# Charge and Grease on a Helical Surface: Redesigning a Three-Helix Minibinder

The target was a DUF3144 domain-containing protein from Gammaproteobacteria, or one domain of it. Its binding site posed a mixed chemical problem: a greasy helical strip that needed covering, bordered by residues of both charges that needed suitable partners. A binder had to satisfy both demands at once. The structures and the changes in binding reported here were all computed; none was measured.

Target sequence: MAKLPDEQREIHAKYTSAFIKLANDLKDEGGEIQVISAALMSASGIYATYTTSGNEGYLHQSGIDKVTEVYKNNLTFIQSMKKAEAEKGNA

Starting binder sequence: QSPTWRKIIDFNFIMNIILILLLAADDDDGGGGDDEEEALEKMMKRAMEKALKNPDAMDEIFEEFEEELAQ

A model of the two together, with the target as the first chain:
């Protein structure tokens, strides 16, 4: 659990890449990017409930806030990296 | 995959591990949870600040994160 961060780092990268490949396959089959993006968000929210079930099998408001904060941080970092790449390419 | 993609994946991994620990601390209200939650929130803020300032140092940020977890 709190052990093997390097192994979990590689497993996480492998799973992330697999989900992206699936999304790209759906796009190549004619799927709309906005619908695929919405589906990924739905799947992530459903699975966030599974990360800790609590006493009642759902997240309380504090858990929702934590999940939302982490997602915001993740998305913020992604956009900062994309912005930096775009600015270098245009300069 | 590009180095930028790997940095994104690694940062998200750090944040998601902290999230798992935050959710566990929130559900396991047996005492000491407030101190653990505060420490985790500080770890999250530090990692975010470092990553935004210098994403090229992602391996160093990850190593510091691992050291903090070992404590």
């Amino acid at each position: 659990m709190a052990k093997l961060p390097d192994e979990q780092r590689e497993i996480h990268a492998k799973y992330t890449s697999a989900f992206i490949k699936l999304a790209n396959d759906l796009k190549d089959e004619g799927g709309e990017i906005q619908v695929i993006s919405a589906a990924l968000m739905s799947a992530s929210g459903i699975y966030a409930t599974y990360t800790t079930s609590g006493n009642e099998g759902y997240l309380h408001q504090s858990g929702i806030d934590k999940v939302t904060e982490v997602y915001k941080n993740n998305l913020t970092f992604i956009q900062s990296m994309k912005k930096a790449e775009a600015e270098k390419g245009n300069a | 995959q590009s180095p930028t993609w790997r940095k994104i994946i690694d940062f998200n991994f750090i944040m998601n591990i902290i999230l798992i620990l935050l959710l566990a601390a929130d559900d396991d209200d047996g005492g000491g949870g407030d101190d653990e939650e505060e420490a985790l929130e500080k770890m999250m803020k530090r990692a975010m600040e470092k990553a935004l300032k210098n994403p090229d140092a992602m391996d160093e940020i990850f190593e510091e994160f691992e050291e903090e977890l070992a404590q």

On the target, F77, I78 and M81 formed the greasy strip, with A13 and T16 nearby. Around them lay basic R9 and K66 and acidic E10, E69 and E85. The binder's helix 1 crossed most of this surface, while helices 2 and 3 covered its edges. Each candidate below carried its swaps on the incumbent, the best design up to that point.

## 1. D10N, D26Y, E41F and P55K

In helix 1, D10 formed a salt bridge with target R9, and D26 paired with K66 and hydrogen-bonded to S62. Helix 2's E41 sat near E69, a like charge, and the loop residue P55 covered F77 and M81. Together, the swaps were predicted to be damaging, so the incumbent stayed. N10 kept only a marginal contact with R9, and Y26 had no steady one. F41 grazed K66, while K55 hydrogen-bonded to S80. The loss of two charge pairs probably contributed.

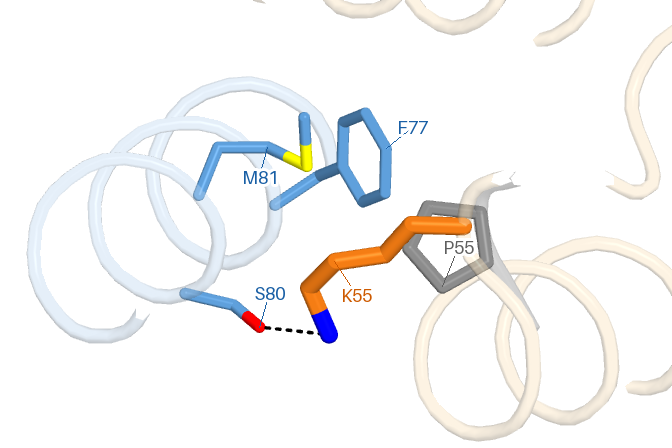
Close-up of P55K, with the old side chain in gray, the new one in orange and target residues F77, S80 and M81 in blue. In every panel, a dashed line is a polar contact in that particular model; the text goes by what most predictions agree on, which may be fewer bonds.

## 2. I9L, E37Y, A51V and D59Q

Helix 1's I9 filled the area by target A13 and T16. In helix 2, E37 bridged to K66 and A51 lay against F77; in helix 3, D59 bridged to R9. This candidate was predicted to be severely damaging and was set aside. L9, Y37 and V51 all held their old neighbors, but Y37 could no longer offer K66 a negative charge, and Q59 lost R9 altogether. Those missing charges are a plausible part of the cause.

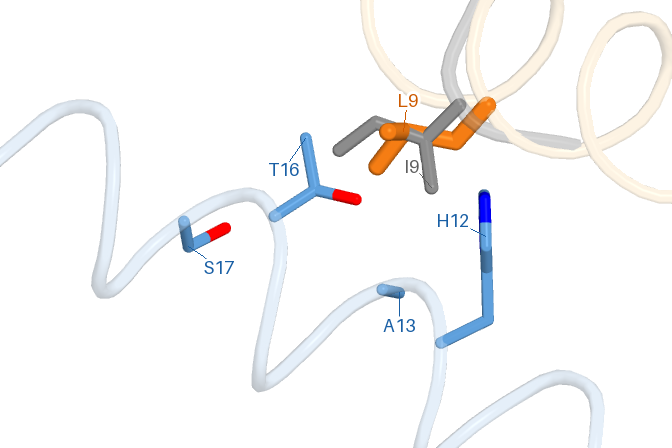
Close-up of I9L with target residues H12, A13, T16 and S17.

## 3. D27E, D34E, F62V and E63D

D27, near the end of helix 1, had no steady target contact, nor did D34 in helix 2 or E63 in helix 3. F62, also in helix 3, rested on target P5 and R9. The set was predicted to be advantageous and became the incumbent. E27 now hydrogen-bonded to S53, perhaps because its longer side chain extended the reach. V62 kept R9 but gave up P5, while E34 and D63 remained without steady contacts. The gain cannot be assigned to one swap.

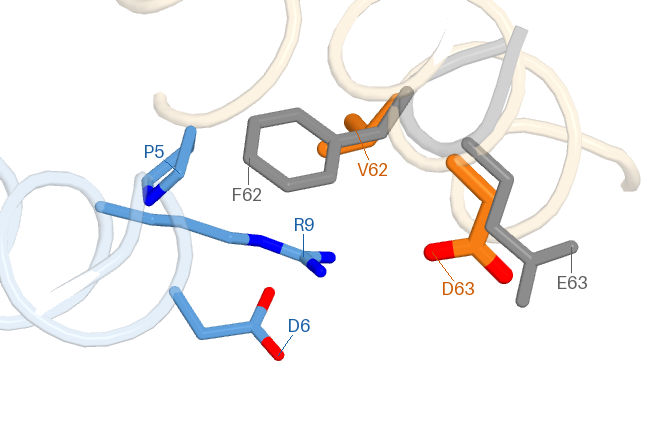
Close-up of F62V and E63D with target residues P5, D6 and R9.

## 4. R6F, I8F and L19V

All three positions lay in helix 1. R6 bridged to target E10 despite having R9, a like charge, nearby. I8 covered F77, I78 and M81, and L19 lay against K66, V67 and V70. A severely damaging effect was predicted, and the incumbent was retained. The model gave no reliable placement for the new complex, so its contacts cannot be read. One likely factor is that F6 could not replace R6's positive charge beside E10.

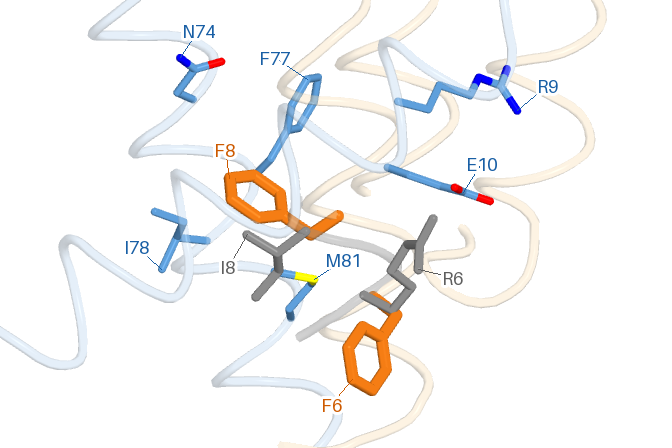
Close-up of I8F and R6F with target residues R9, E10, N74, F77, I78 and M81.

## 5. N12E, D26N and E37K

N12, in the middle of helix 1, rested against target N74. D26 held K66 and S62, and E37 in helix 2 also bridged to K66. The combination was predicted to be damaging and was not carried forward. E12 stayed against N74, N26 made only slight contact with S62 and G63, and K37 had no steady contact. Although E41 picked up a salt bridge with K66, two acidic partners of that lysine had gone, which probably weakened this edge.

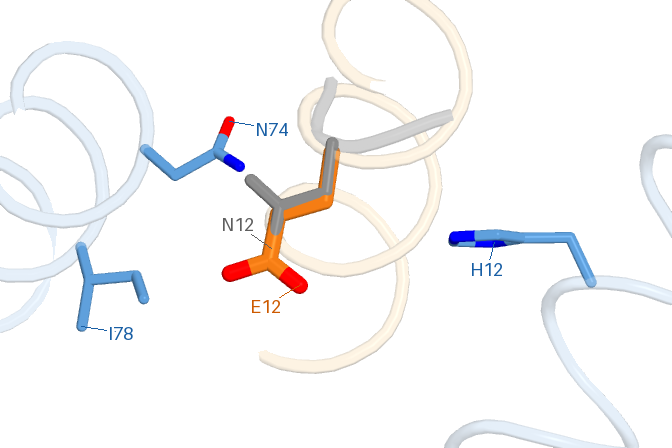
Close-up of N12E with target residues H12, N74 and I78.

## 6. R6N, A51V and D59Y

R6 paired with target E10, A51 touched F77, and D59 paired with R9. Swapping all three was predicted to be severely damaging, leaving the incumbent in place. V51 still met F77, but neither N6 nor Y59 made a steady target contact. The likeliest reason is the loss of two opposite-charge pairs, one at each end of this polar edge, though A51V was never separated from them.

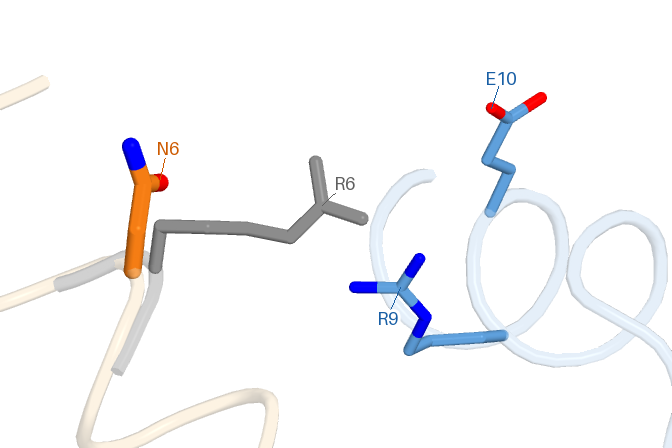
Close-up of R6N with target residues R9 and E10.

## 7. F13Q, L19M, E37W and M44F

Helix 1's F13 spread over target Q8, R9 and H12, while L19 covered K66, V67 and V70. In helix 2, E37 bridged to K66 and M44 lay against E69. The prediction was again severely damaging, and the incumbent held. No dependable pose emerged from which to read new contacts. Exchanging a large aromatic ring for polar Q13 may have cost greasy cover, but the other swaps could have mattered as much.

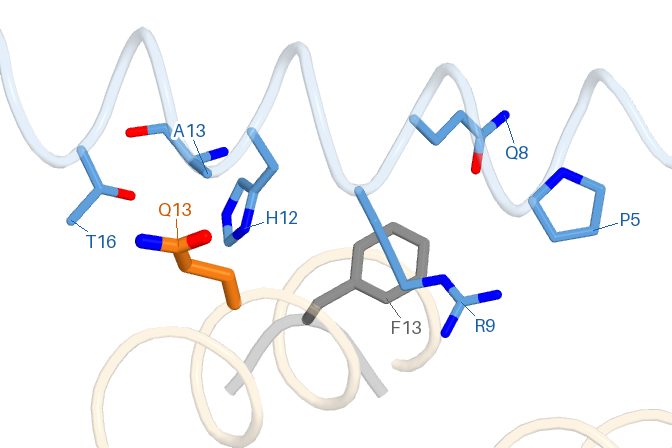
Close-up of F13Q with target residues P5, Q8, R9, H12, A13 and T16.

## 8. F11Y, E37K and M44L

F11 in helix 1 rested on target F77. In helix 2, E37 bridged to K66 and M44 touched E69. This candidate was predicted to be damaging and was dropped. Y11 remained on F77, K37 lost steady contact, and L44 only brushed V70 and N73. E41 again gained a bridge to K66, but T4 lost its hydrogen bond to E85. Placing a positive charge near K66 was probably unhelpful.

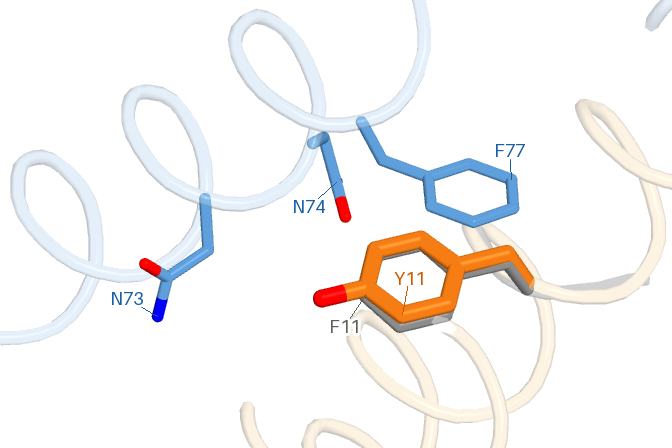
Close-up of F11Y with target residues N73, N74 and F77.

## 9. T4E, F13M, M15F and A51L

T4, at the start of helix 1, lay on target M81 and hydrogen-bonded to E85. F13 covered Q8, R9 and H12, M15 touched N73, and helix 2's A51 met F77. The four swaps were predicted to be severely damaging, and the incumbent survived. The new arrangement was too uncertain to interpret. E4 would have brought a negative charge toward E85, a plausible source of repulsion, but its share of the loss is unknown.

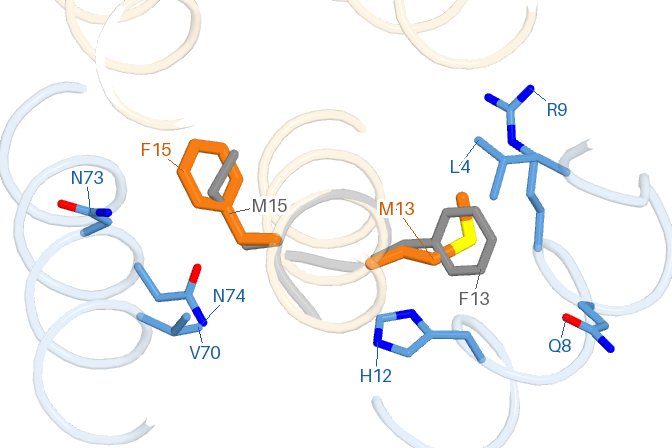
Close-up of F13M and M15F with target residues L4, Q8, R9, H12, V70, N73 and N74.

## 10. M44K, M48F and D59E

In helix 2, M44 lay against target E69 and M48 against N73 and T76. D59 in helix 3 bridged to R9. This set was predicted to be advantageous and became the new incumbent. K44 formed a salt bridge with E69, F48 kept both of M48's neighbors, and E59 preserved the pairing with R9. The added charge match at E69 is the clearest candidate explanation, though the swaps were not tested singly.

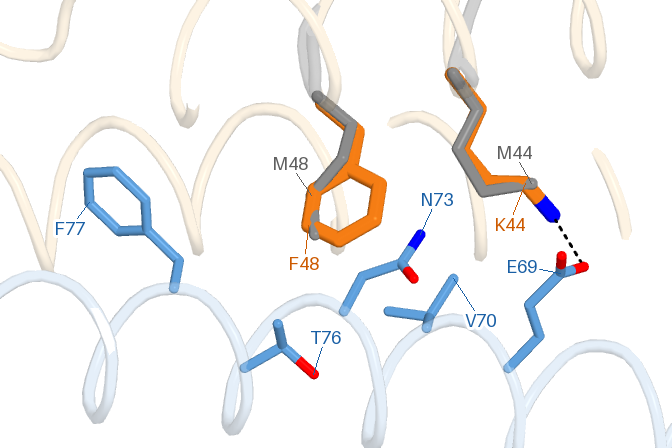
Close-up of M48F and M44K with target residues E69, V70, N73, T76 and F77.

## 11. N12T, E27D, E41S and A51V

N12 rested on target N74. E27's side chain hydrogen-bonded to T52 and to the backbone of S53. In helix 2, E41 sat near the like-charged E69, and A51 touched F77. Severe damage was predicted, and the incumbent stayed. T12 held N74, but D27, S41 and V51 all lacked steady contacts. The shorter D27 probably could not reach E27's partners.

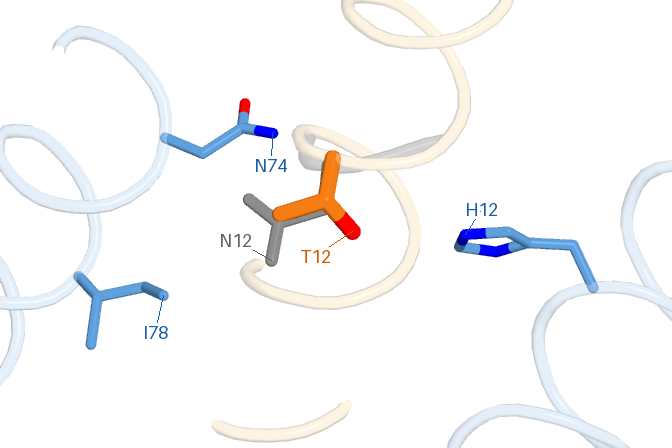
Close-up of N12T with target residues H12, N74 and I78.

## 12. R6K, K7I, E27R and L69M

R6 bridged to target E10, K7 lay along M81, and E27 held T52 and S53. Near the end of helix 3, L69 made marginal contact with P5. As a group, these swaps were predicted to be tolerated, with no clear change, so the incumbent was kept. K6 remained near R9, I7 reached both F77 and M81, and R27 still touched T52 and hydrogen-bonded to S53. M69 shifted to a faint contact with A2. Greasy I7 suited its surroundings and may have offset losses elsewhere.

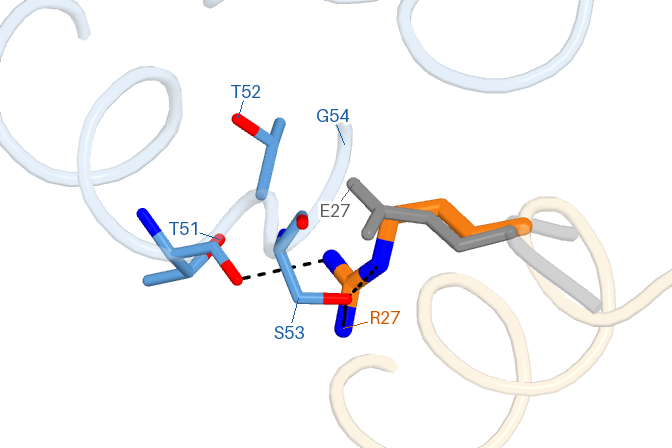
Close-up of E27R with target residues T51, T52, S53 and G54.

## 13. I8A, L22Q and L23Q

I8 covered target F77, I78 and M81. Further along helix 1, L22 lay on K66, and L23 nestled among L59, G63 and V67. The candidate was predicted to be severely damaging and was rejected. Its pose was not trustworthy enough to show new contacts. All three swaps removed greasy surface, through smaller size or added polarity, which is the probable common thread.

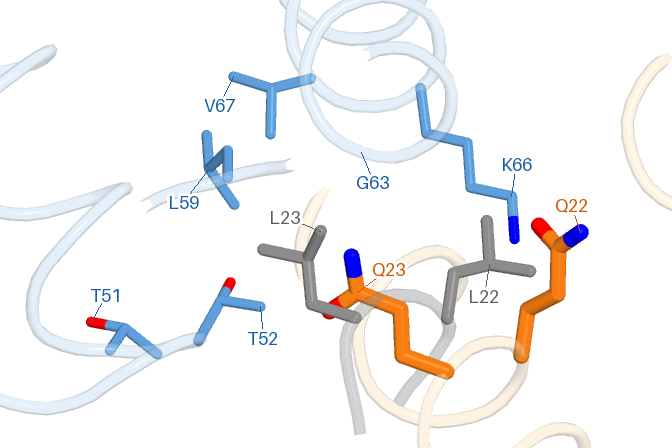
Close-up of L23Q and L22Q with target residues T51, T52, L59, G63, K66 and V67.

## 14. L22W, L23T and E41Q

L22 again covered target K66, L23 occupied the L59, G63 and V67 site, and E41 stood near E69. The outcome was predicted to be severely damaging, with the incumbent unchanged. No interface could be read with confidence. T23 was smaller and more polar than L23, a poor match for a greasy site, but the roles of W22 and Q41 remain unresolved.

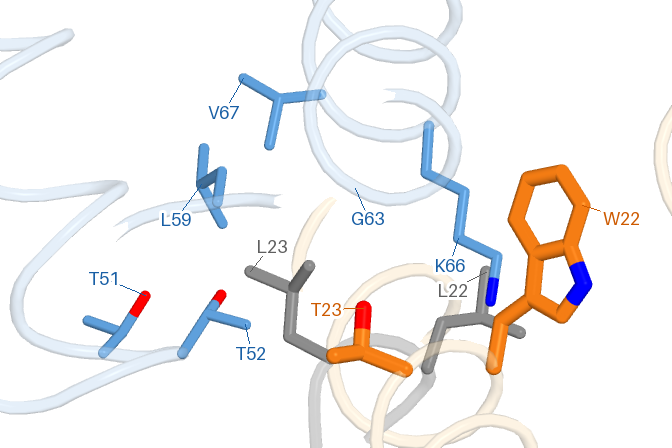
Close-up of L23T and L22W with target residues T51, T52, L59, G63, K66 and V67.

## 15. I9M, L22T and K44P

I9 touched target A13 and T16, L22 covered K66, and K44 bridged to E69 from helix 2. These swaps were predicted to be severely damaging, and the incumbent remained. The complex could not be placed reliably. P44 had no charge for E69 and, as a proline, was liable to disrupt its helix; either effect could have contributed.

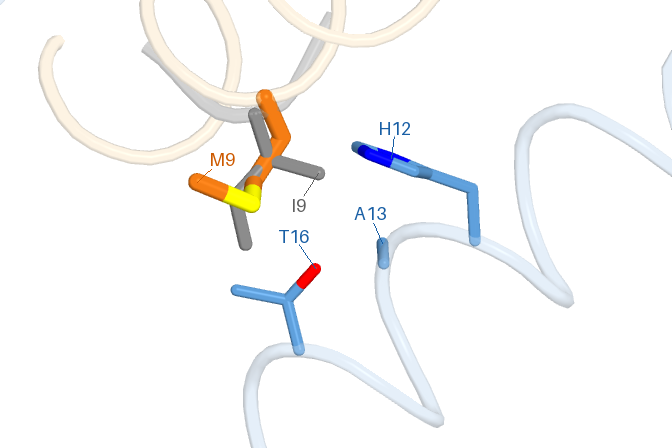
Close-up of I9M with target residues H12, A13 and T16.

## 16. M15S, L22M and E27R

M15 lay against target N74, L22 against K66, and E27 hydrogen-bonded to T52 and S53. Severe damage was predicted, so nothing was carried forward. S15 hydrogen-bonded to N74 and M22 kept K66, but R27 had no steady contact, unlike in candidate 12. K44 also lost its bridge to E69. Those lost polar contacts may explain part of the decline.

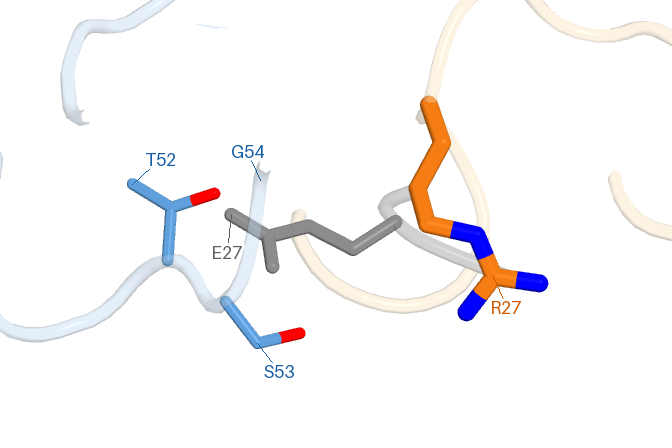
Close-up of E27R with target residues T52, S53 and G54.

## 17. L23A, F48Y and L69Y

L23 filled the site by target L59, G63 and V67; F48 covered N73 and T76; L69 barely met P5. The trio was predicted to be severely damaging, and the incumbent held. A23 touched only T51, Y48 kept N73 but not T76, and Y69 settled on P5. E66 gained a bridge to R9 as D10 lost its own. Shrinking L23 probably sacrificed useful greasy contact.

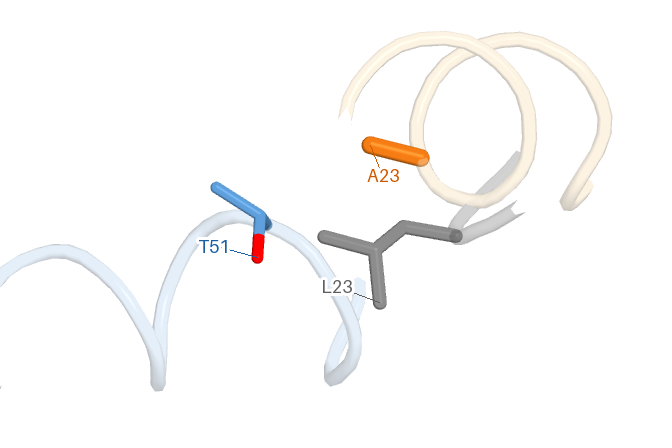
Close-up of L23A with target residue T51, the old binder laid onto the new pose.

## 18. F13S, N16L and E27Y

F13 covered target Q8, R9 and H12, N16 hydrogen-bonded to H12 and N74, and E27 held T52 and S53. This candidate was predicted to be severely damaging and did not replace the incumbent. S13 hydrogen-bonded to H12, L16 found no steady contact, and Y27 only skimmed S62 and K66. Greasy L16 could not replace N16's hydrogen bonds, a likely contributor alongside the loss of F13's broad cover.

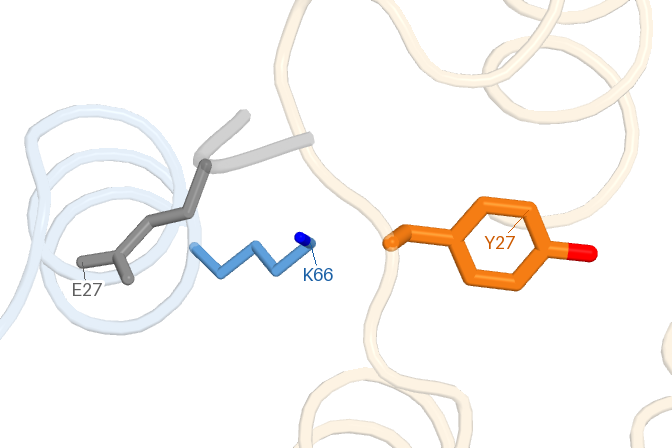
Close-up of E27Y with target residue K66, the old binder laid onto the new pose.

## The final design

The overall best was the incumbent from candidate 10, carrying D27E, D34E, M44K, M48F, D59E, F62V and E63D. It was predicted to bind better than the starting design.

Final binder sequence: QSPTWRKIIDFNFIMNIILILLLAADEDDGGGGEDEEEALEKMKKRAFEKALKNPDAMEEIVDEFEEELAQ

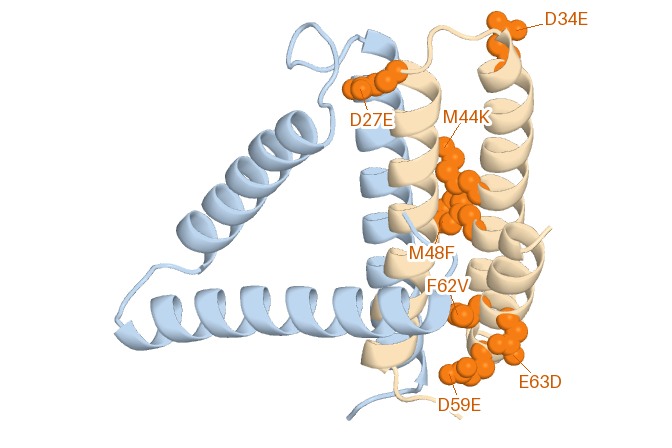
The whole final complex, with the target in pale blue, the binder in pale orange and the side chains that differ from the start as orange spheres.

## What this target wants from a binder

The predictions favored a greasy core in helix 1. I8 and F11 served the target's F77 strip, I9 the A13 and T16 area, and L19, L22 and L23 the surface around K66 and V67. F13 supplied broad aromatic cover near R9 and H12. Every candidate that altered one of these positions fell behind, even with similar side chains, but always alongside other swaps. Keeping them is therefore the cautious choice, not proof that each is essential.

Around that core, the predictions favored matched charges: acids at 10 and 59 for R9, acids at 26 and 37 for K66, and a base at 44 for E69. At position 6, a base fitted E10, and R6K appeared in a tolerated set. E27 suited T52 and S53; its replacement by R was tolerated in one set but not in another. At position 48, F featured in the improved design, whereas Y appeared in a losing set.

The features to avoid are polar or shrunken replacements in the greasy core, lost or reversed charges beside R9, K66 and E69, and proline at position 44. Larger residues at A51 also appeared only in losing sets, though V51 often kept its contact with F77, so the contacts leave that pattern unexplained.